Client: The target is a DUF7487 domain-containing protein from Marseilleviridae, possibly one domain of it: MGRYKFKKFIFPSGKVVYIQGFEDKYLSVLLTEFSEEEILVCEEMPYYVPYFWYGKTRKYLPDFFIPSENLFIEVKSDHTFSRTKALERKTRAKLKACNELGYKTRLVVYKSRSSKDFSLFEEKEGRLRCPSENKANG

The starting design is a 63-residue minibinder: QPDDRLFRDPPALTRDAQGRPRWPDKPLEPVSALFSEDEVNELRRRHGSKLAVFAAIRRLLAQ

Folding the sequences together gives this model.
């Protein structure tokens, strides 16, 4: 790892958590959809998601979980998601592992660290859906 | 003694006995705010995942 720095995020109630990378931008977006009590951040998750990658079972903690929606959320930038095919395939393996356990997934890919623009990809049981770009730019 | 929920590494997520997807336990308390940004980011440099960073924080708090 050694990627993006952890930063403090302060919820409206005063609750403090550490989040990483672009997660603070998307957590702000999530708070327009859900109350803070509905959103689990990575450190609050009581379970990890096992996924298979290069011959081994690995451990994955998604960025957010919305229990009422059975929804795991992963936030990436174009650099961390699509810079190489291997990075894209690794992220897809993690999300597929979540879907195979019966959870919905949302992948959020920001165009850059400084941008408000992102593409949103969602997966439900049994079907892939077309990517949605700039959905939160509205 | 430490609260097991605060200081344990999380186990693997599984399905329930009926094969249904569910969140079978309460969330862990967020404890990393007790560490400074410099301390958390030093752990980030030494560990290969978010899971490993938070596990290290929990082990330090259990001391």
């Amino acid at each position: 790892m050694g990627r993006y720095k952890f930063k403090k995020f302060i919820f409206p109630s005063g609750k403090v958590v550490y989040i990483q990378g672009f997660e603070d931008k998307y957590l702000s977006v999530l708070l327009t959809e859900f109350s803070e009590e509905e959103i689990l951040v990575c450190e609050e998750m009581p379970y990890y998601v096992p996924y298979f990658w290069y011959g081994k079972t690995r451990k994955y903690l998604p960025d957010f979980f919305i229990p009422s929606e059975n929804l795991f959320i992963e936030v990436k930038s174009d650099h961390t998601f699509s810079r190489t095919k291997a990075l894209e395939r690794k992220t897809r393996a993690k999300l597929k592992a979540c879907n195979e356990l019966g959870y919905k997934t949302r992948l959020v890919v920001y165009k850059s660290r400084s941008s408000k623009d992102f593409s949103l990809f969602e997966e439900k049981e049994g079907r892939l859906r077309c990517p949605s770009e700039n959905k939160a730019n509205g | 003694q430490p609260d097991d929920r605060l200081f344990r590494d999380p186990p693997a997520l599984t399905r329930d006995a009926q094969g249904r997807p569910r969140w079978p336990d309460k969330p862990l308390e967020p404890v990393s705010a007790l560490f400074s940004e410099d301390e958390v980011n030093e752990l980030r440099r030494r560990h290969g995942s978010k899971l490993a960073v938070f596990a290290a924080i929990r082990r330090l708090l259990a001391q």

How does it sit?

Consultant: A long binder loop follows target residues Glu43 to Pro50, with binder Trp23 on a hydrophobic patch. The first helix lies against target Phe6 and Tyr18, and the second reaches target Glu23 and Asp63. All structures and outcomes here come from computational prediction, with nothing measured in a lab.

Client: Trial 1 gives the binder p.Ser36Thr and p.Lys50Glu. Ser36's backbone hydrogen-bonds to target Tyr18, and Lys50 forms salt bridges with target Glu23 and Asp63. What happens?

Consultant: Predicted binding is greatly reduced, and the binder cannot be placed reliably. Glutamate probably repels those acidic partners, though paired mutations prevent assigning blame.

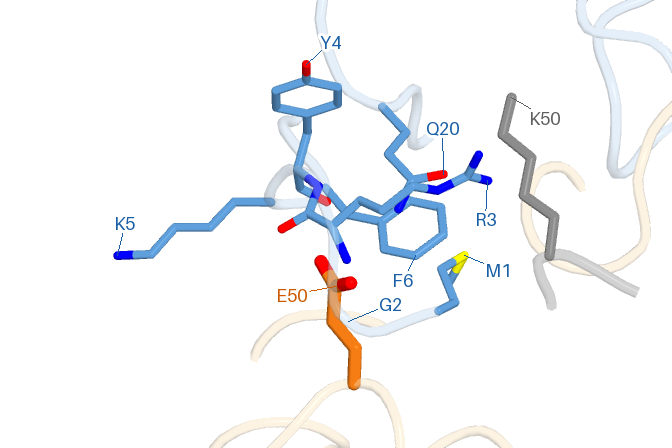
Binder p.Lys50Glu, overlaid on the earlier pose near target Phe6 and Gln20, with the old side chain gray, the new orange and target residues blue. Only one of the repeated predictions is pictured each time, with dashes for its possible hydrogen bonds; some don't hold up in repeat predictions, and the text doesn't count them.

Client: Trial 2 pairs p.Pro27Met with p.Phe54Asn. Pro27 touches target Leu40 and Glu44; Phe54 meets target Phe6, Cys42 and Glu43.

Consultant: Predicted binding falls sharply, leaving no dependable pose. Small, polar asparagine may fail to replace the aromatic packing.

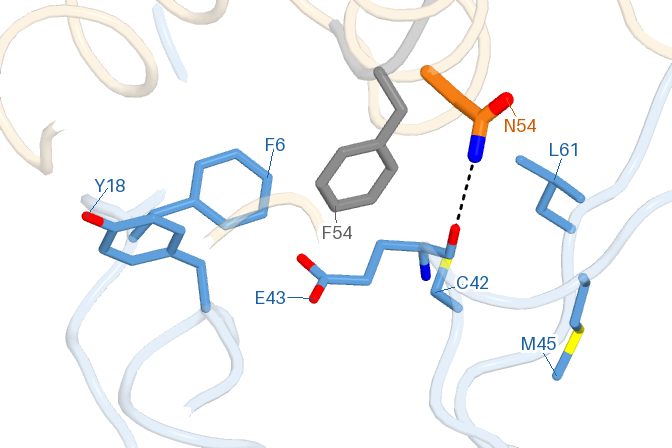
Binder p.Phe54Asn near target Phe6, Cys42 and Glu43.

Client: Trial 3 tries p.Leu13Met and p.Asp25Tyr. Leu13 contacts target Tyr47, Phe72, Leu101 and Tyr103; Asp25 contacts target Pro46 and Tyr47.

Consultant: Predicted binding is essentially unchanged. Methionine meets target Gly102, while tyrosine only grazes the aspartate's partners. New contacts from binder residues 7 to 9 may compensate.

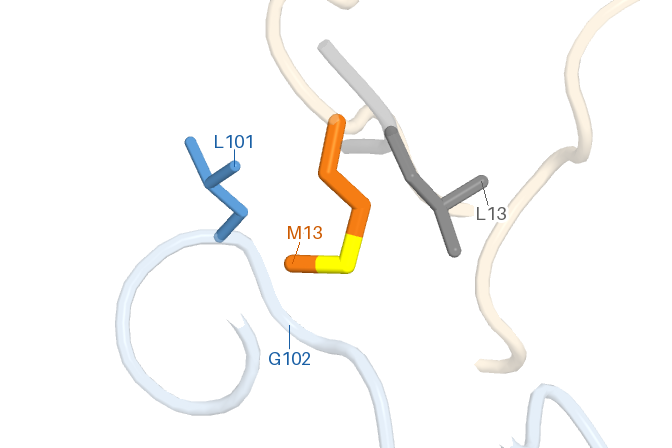
Binder p.Leu13Met, overlaid on the new pose near target Leu101 and Gly102.

Client: And trial 4, p.Lys26Leu with p.Glu37Gln? Lys26 brushes target Pro46; Glu37 hydrogen-bonds to target Lys8 and Tyr18.

Consultant: That reduces predicted binding. Those contacts persist and glutamine adds target Lys7, while binder Arg44 leaves target Lys5. The contacts offer no clear explanation.

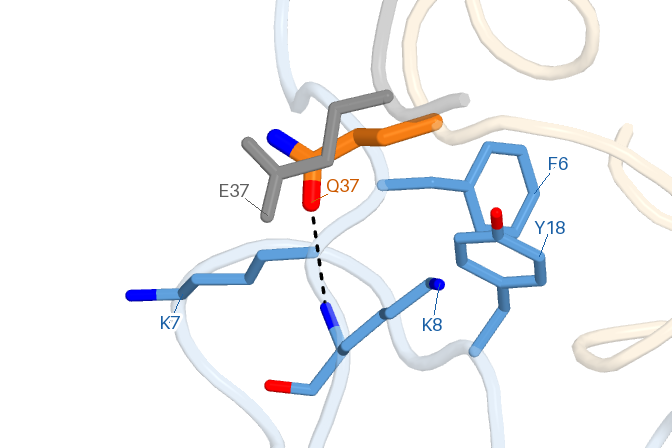
Binder p.Glu37Gln near target Lys7, Lys8 and Tyr18.

Client: Trial 5 brings p.Pro11Tyr and p.Arg58Tyr. The original residues hydrogen-bond to the target backbone at Tyr48 and Glu43, respectively.

Consultant: Predicted binding stays about level. Binder Tyr11 meets target Pro50 and Leu101, and both bonds disappear, perhaps offset by new packing from binder Phe7.

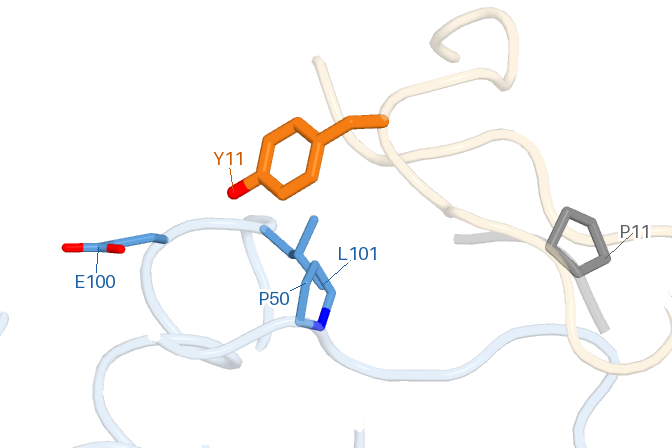
Binder p.Pro11Tyr, overlaid on the new pose near target Pro50 and Leu101.

Client: Trial 6 combines p.Phe7Pro and p.Leu51Phe. Phe7 has no consistent partner; Leu51 rests against target Tyr48, Lys59 and Leu61.

Consultant: Predicted binding is improved, making this the running best. Proline contacts target Tyr47 and Leu61, phenylalanine keeps leucine's partners, and binder Arg8 pairs with the target backbone at Pro46 and Tyr48. Fuller packing or the rearranged loop could be responsible.

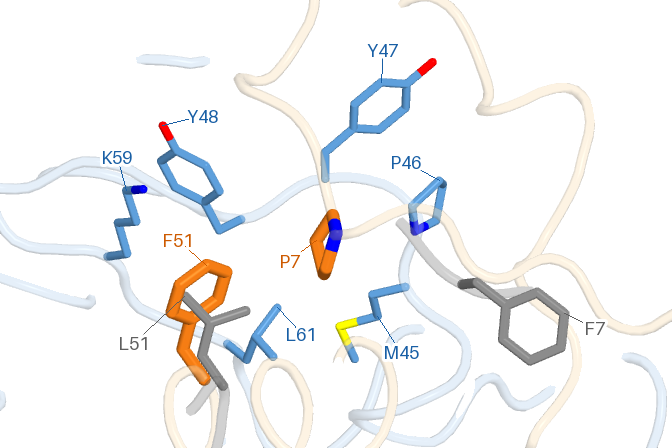
Binder p.Leu51Phe and p.Phe7Pro near target Tyr47, Tyr48, Lys59 and Leu61.

Client: On that design, trial 7 makes p.Arg15Asn and p.Lys50Tyr. Arg15 skims target Gly102; Lys50 still bridges target Glu23 and Asp63.

Consultant: There is a large reduction in predicted binding. Asparagine touches target Leu101, and tyrosine target Phe6, Gln20 and Cys42. Packing apparently cannot replace the salt bridges.

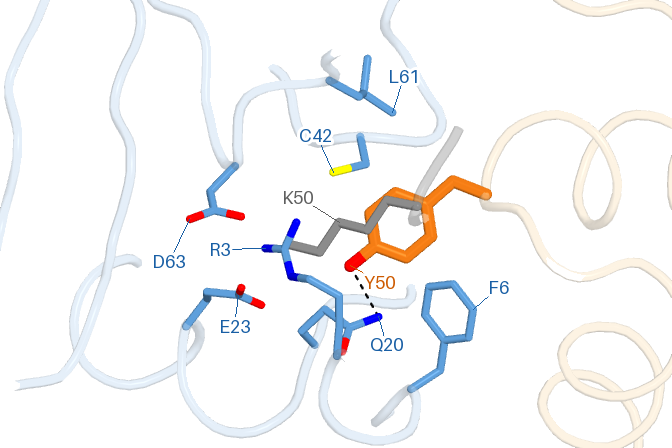
Binder p.Lys50Tyr near target Gln20, Glu23 and Asp63.

Client: Trial 8 uses p.Leu13Ile and p.His47Tyr. Here Leu13 touches target Leu101, while binder His47 lacks a regular contact.

Consultant: Predicted binding is about the same, so neither is kept. Isoleucine meets target Tyr47, Val49 and Tyr103, and the new tyrosine stays unengaged. The loop seems to trade comparable contacts.

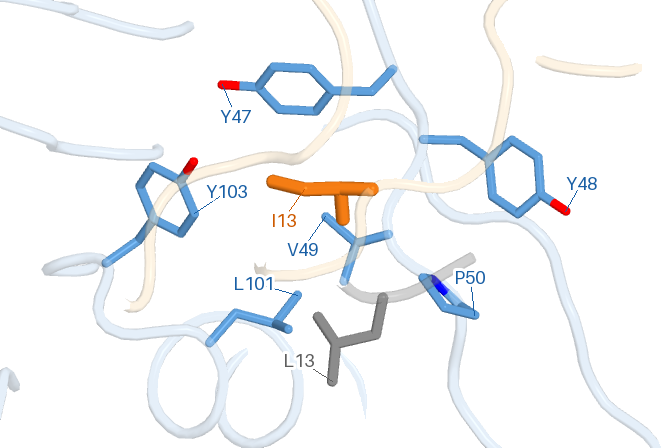
Binder p.Leu13Ile, overlaid on the new pose near target Tyr47, Val49 and Tyr103.

Client: What about trial 9, p.Arg22Val and p.Ser32Ala? Arg22 grazes target Tyr103; Ser32 touches target Tyr18 and hydrogen-bonds to target Glu43.

Consultant: They improve predicted binding, and both join the running best. Valine's backbone bonds to target Tyr103, while alanine retains only target Tyr18. Binder Pro10 and Pro11 regain contacts as Pro7 loses its own, so loop repositioning may contribute.

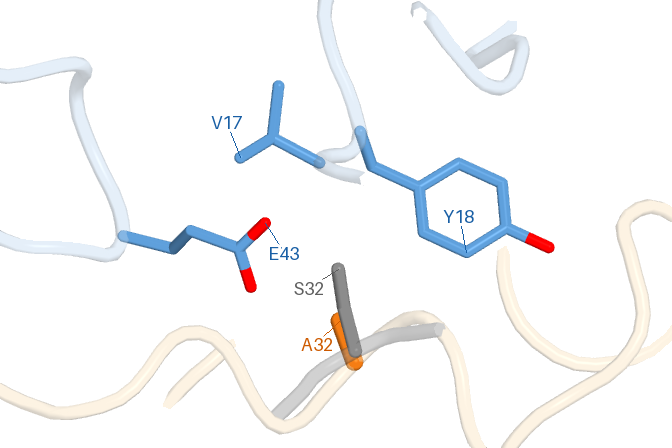
Binder p.Ser32Ala near target Val17, Tyr18 and Glu43.

Client: Trial 10 applies p.Lys50Asp and p.Phe51Gln to the salt-bridging lysine and the ring against target Tyr48, Lys59 and Leu61.

Consultant: Predicted binding is far lower, with no trustworthy placement. Charge repulsion is again plausible, possibly compounded by lost hydrophobic packing.

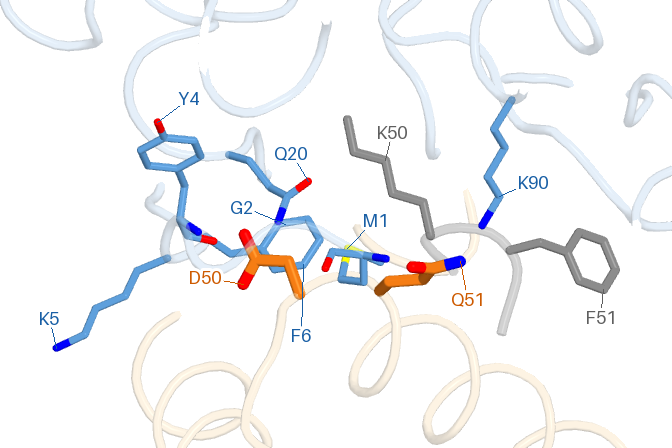
Binder p.Lys50Asp and p.Phe51Gln, overlaid on the earlier pose near target Phe6 and Gln20.

Client: Trial 11 has p.Asp25Pro and p.Phe35Tyr. Asp25 touches target Pro46 and hydrogen-bonds to target Tyr47; Phe35's backbone bonds to target Tyr18.

Consultant: Predicted binding drops steeply. Tyrosine preserves the backbone bond, but proline disengages. Since position 25 tolerated tyrosine earlier, proline's constrained backbone may be the trouble.

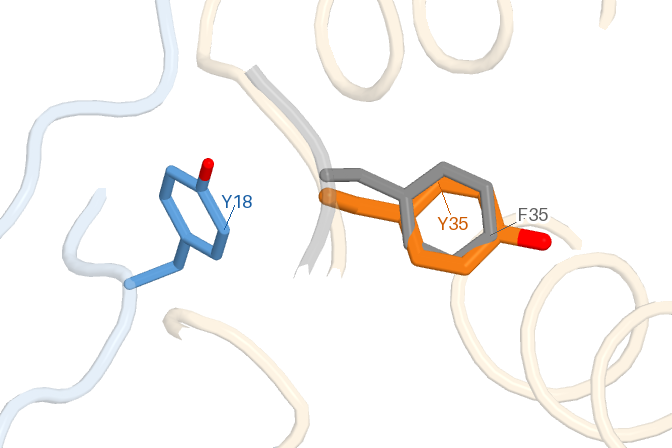
Binder p.Phe35Tyr beside target Tyr18.

Client: Trial 12 introduces p.Ala12Trp and p.Thr14Trp. Ala12 lies against target Tyr48 and Pro50; Thr14 brushes target Leu101.

Consultant: Predicted binding is reduced. Neither tryptophan finds a lasting partner, and binder Pro11 loses its backbone bond to target Tyr48. Their bulk probably unseats the loop.

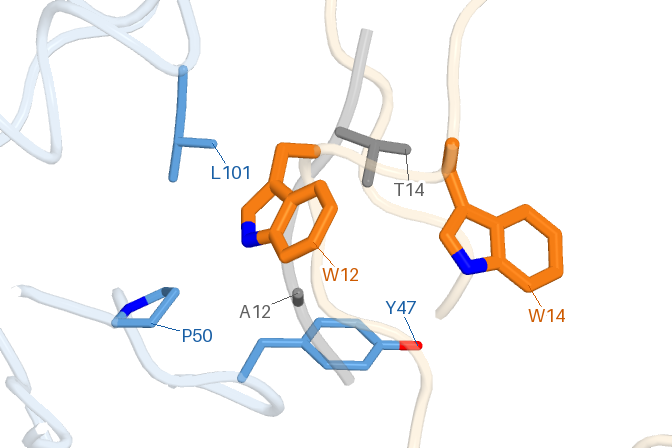
Binder p.Ala12Trp and p.Thr14Trp, overlaid on the new pose near target Tyr47, Pro50 and Leu101.

Client: Trial 13 is p.Val40Leu with p.Val53Tyr. Val40 sits against target Phe6 and Tyr18; Val53 just reaches target Met1 and Phe6.

Consultant: Predicted binding is greatly reduced. The binder shifts, leucine loses contact, and tyrosine engages target Phe6 and Glu43. Larger side chains may not fit the previous arrangement.

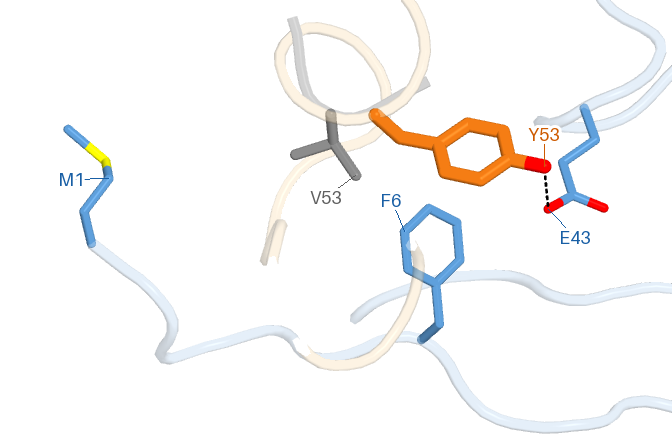
Binder p.Val53Tyr near target Met1, Phe6 and Glu43.

Client: And trial 14, p.Pro30Ala with p.Glu37Asp? Pro30 contacts target Lys15, Val17, Glu43 and Glu44; Glu37 engages target Lys7, Lys8 and Tyr18.

Consultant: A large loss of predicted binding follows, and the pose becomes uncertain. Alanine may loosen the loop, while aspartate may be too short to reach the backbone of target Lys8.

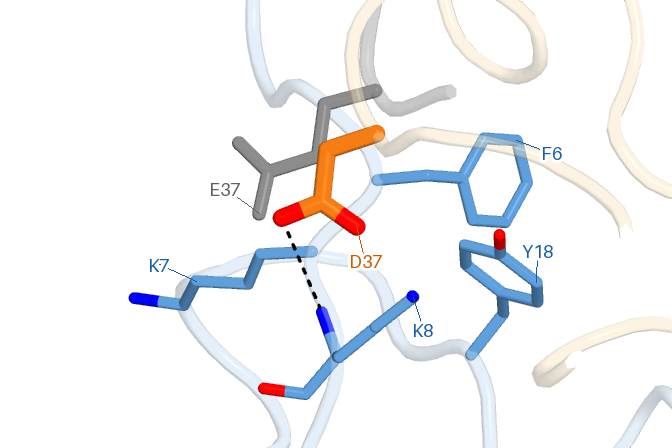
Binder p.Glu37Asp near target Lys7, Lys8 and Tyr18.

Client: Trial 15 pairs p.Leu13Asp and p.Leu28Gly. Leu13 is back on its starting patch; Leu28 lies along target Glu44, Met45 and Pro46.

Consultant: Predicted binding is much reduced. Aspartate holds no stable contact, and glycine keeps only a backbone bond to target Glu44. Lost hydrophobic packing is the likely cause.

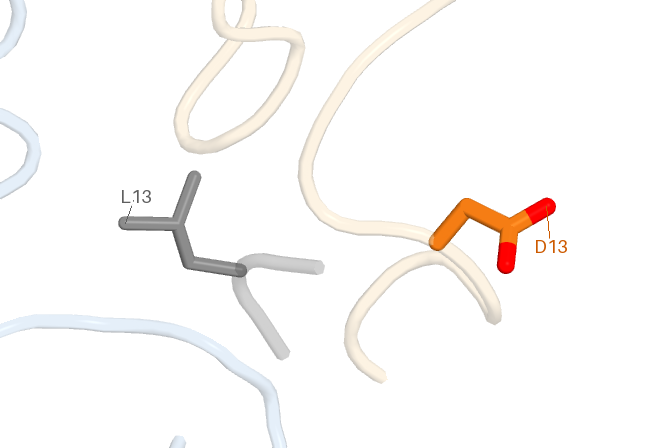
Binder p.Leu13Asp, with the old binder overlaid on the new pose.

Client: Trial 16 tries p.Val40Phe and p.Arg44Asn. Val40 touches target Phe6 and Tyr18; Arg44 touches target Met1, Lys5 and Phe6.

Consultant: This pair sharply reduces predicted binding. Phenylalanine keeps valine's partners and asparagine hydrogen-bonds to target Arg3 and Tyr4, so local contacts explain little.

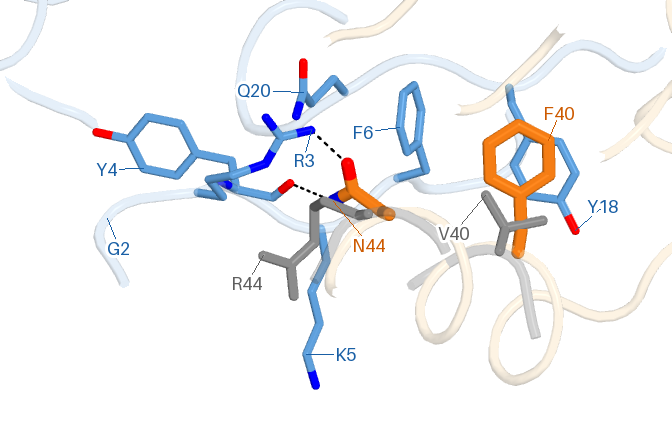
Binder p.Arg44Asn and p.Val40Phe near target Arg3, Tyr4, Phe6 and Tyr18.

Client: Trial 17 makes p.Val31Pro and p.Arg44Tyr, replacing that same arginine and a valine that skims target Glu43.

Consultant: Predicted binding falls heavily. Proline meets target Glu43, and tyrosine target Phe6 and Gln20. As in trial 16, binder Pro30 and Ala33 lose contacts, suggesting that replacing arginine may disturb the wider fit.

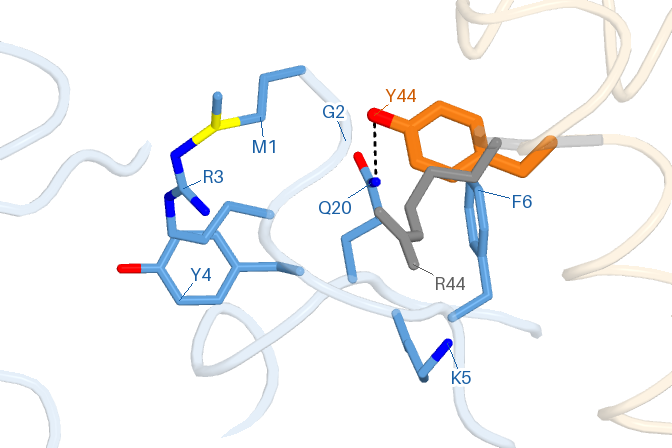
Binder p.Arg44Tyr near target Lys5, Phe6 and Gln20.

Client: Trial 18 combines p.Pro21Asn and p.Pro24His. Pro21 rests on target Gly102 and Tyr103, and binder Pro24 on target Tyr47.

Consultant: Predicted binding improves, and both are kept. Asparagine retains target Tyr103 and bonds through its backbone to target Asn70, while histidine only brushes target Tyr47. Removing the prolines may let the loop settle differently, as binder Pro7 and Arg8 re-engage.

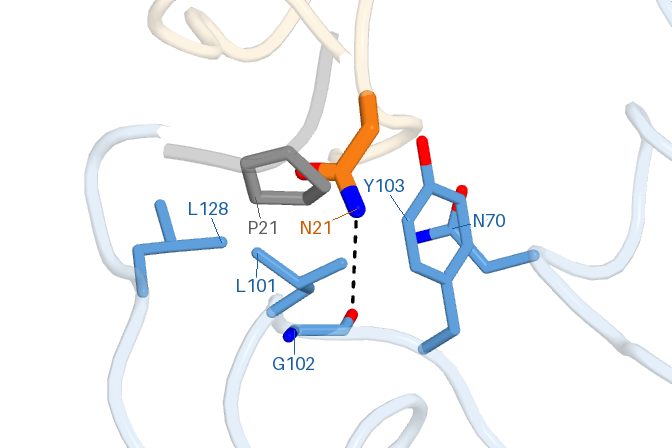
Binder p.Pro21Asn near target Asn70, Gly102 and Tyr103.

Client: Which design is best overall?

Consultant: That one, carrying p.Phe7Pro, p.Pro21Asn, p.Arg22Val, p.Pro24His, p.Ser32Ala and p.Leu51Phe. Its interface is confidently modelled, and predicted binding is greatly improved over the start. Its sequence is: QPDDRLPRDPPALTRDAQGRNVWHDKPLEPVAALFSEDEVNELRRRHGSKFAVFAAIRRLLAQ

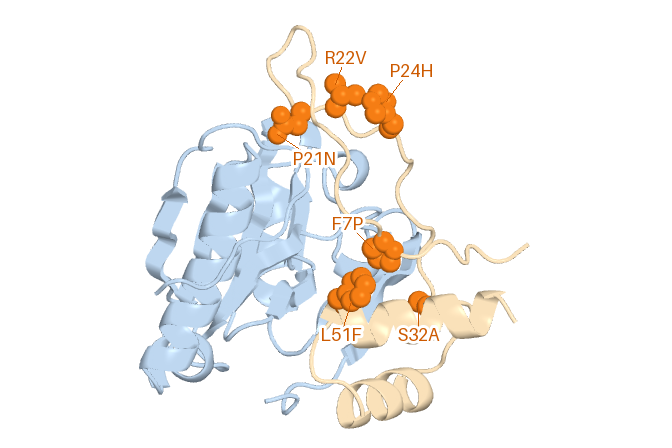
The final complex, with the target pale blue, the binder pale orange and mutated side chains as orange spheres.

Client: So what does this target want from a binder?

Consultant: Because mutations came in pairs, individual preferences are inferences. The predictions favor a positive charge at binder position 50, facing target Glu23 and Asp63, with hydrophobic rings at binder positions 51 and 54. On the first helix, they favor keeping Glu37, compact Val40 and long Arg44, facing the surface around target Phe6 and Tyr18.

In the binder loop, Trp23, never mutated, joins Leu28 and Pro30 in nonpolar packing, while backbone hydrogen bonds hold target Glu44, Pro46 and Tyr48. Binder position 13 accepts several hydrophobic residues, and position 32 suits small alanine. The predictions disfavor acidic residues at binder positions 13 and 50, extra bulk at 12, 14, 40 and 53, proline at 25, and polar replacements at 51 and 54.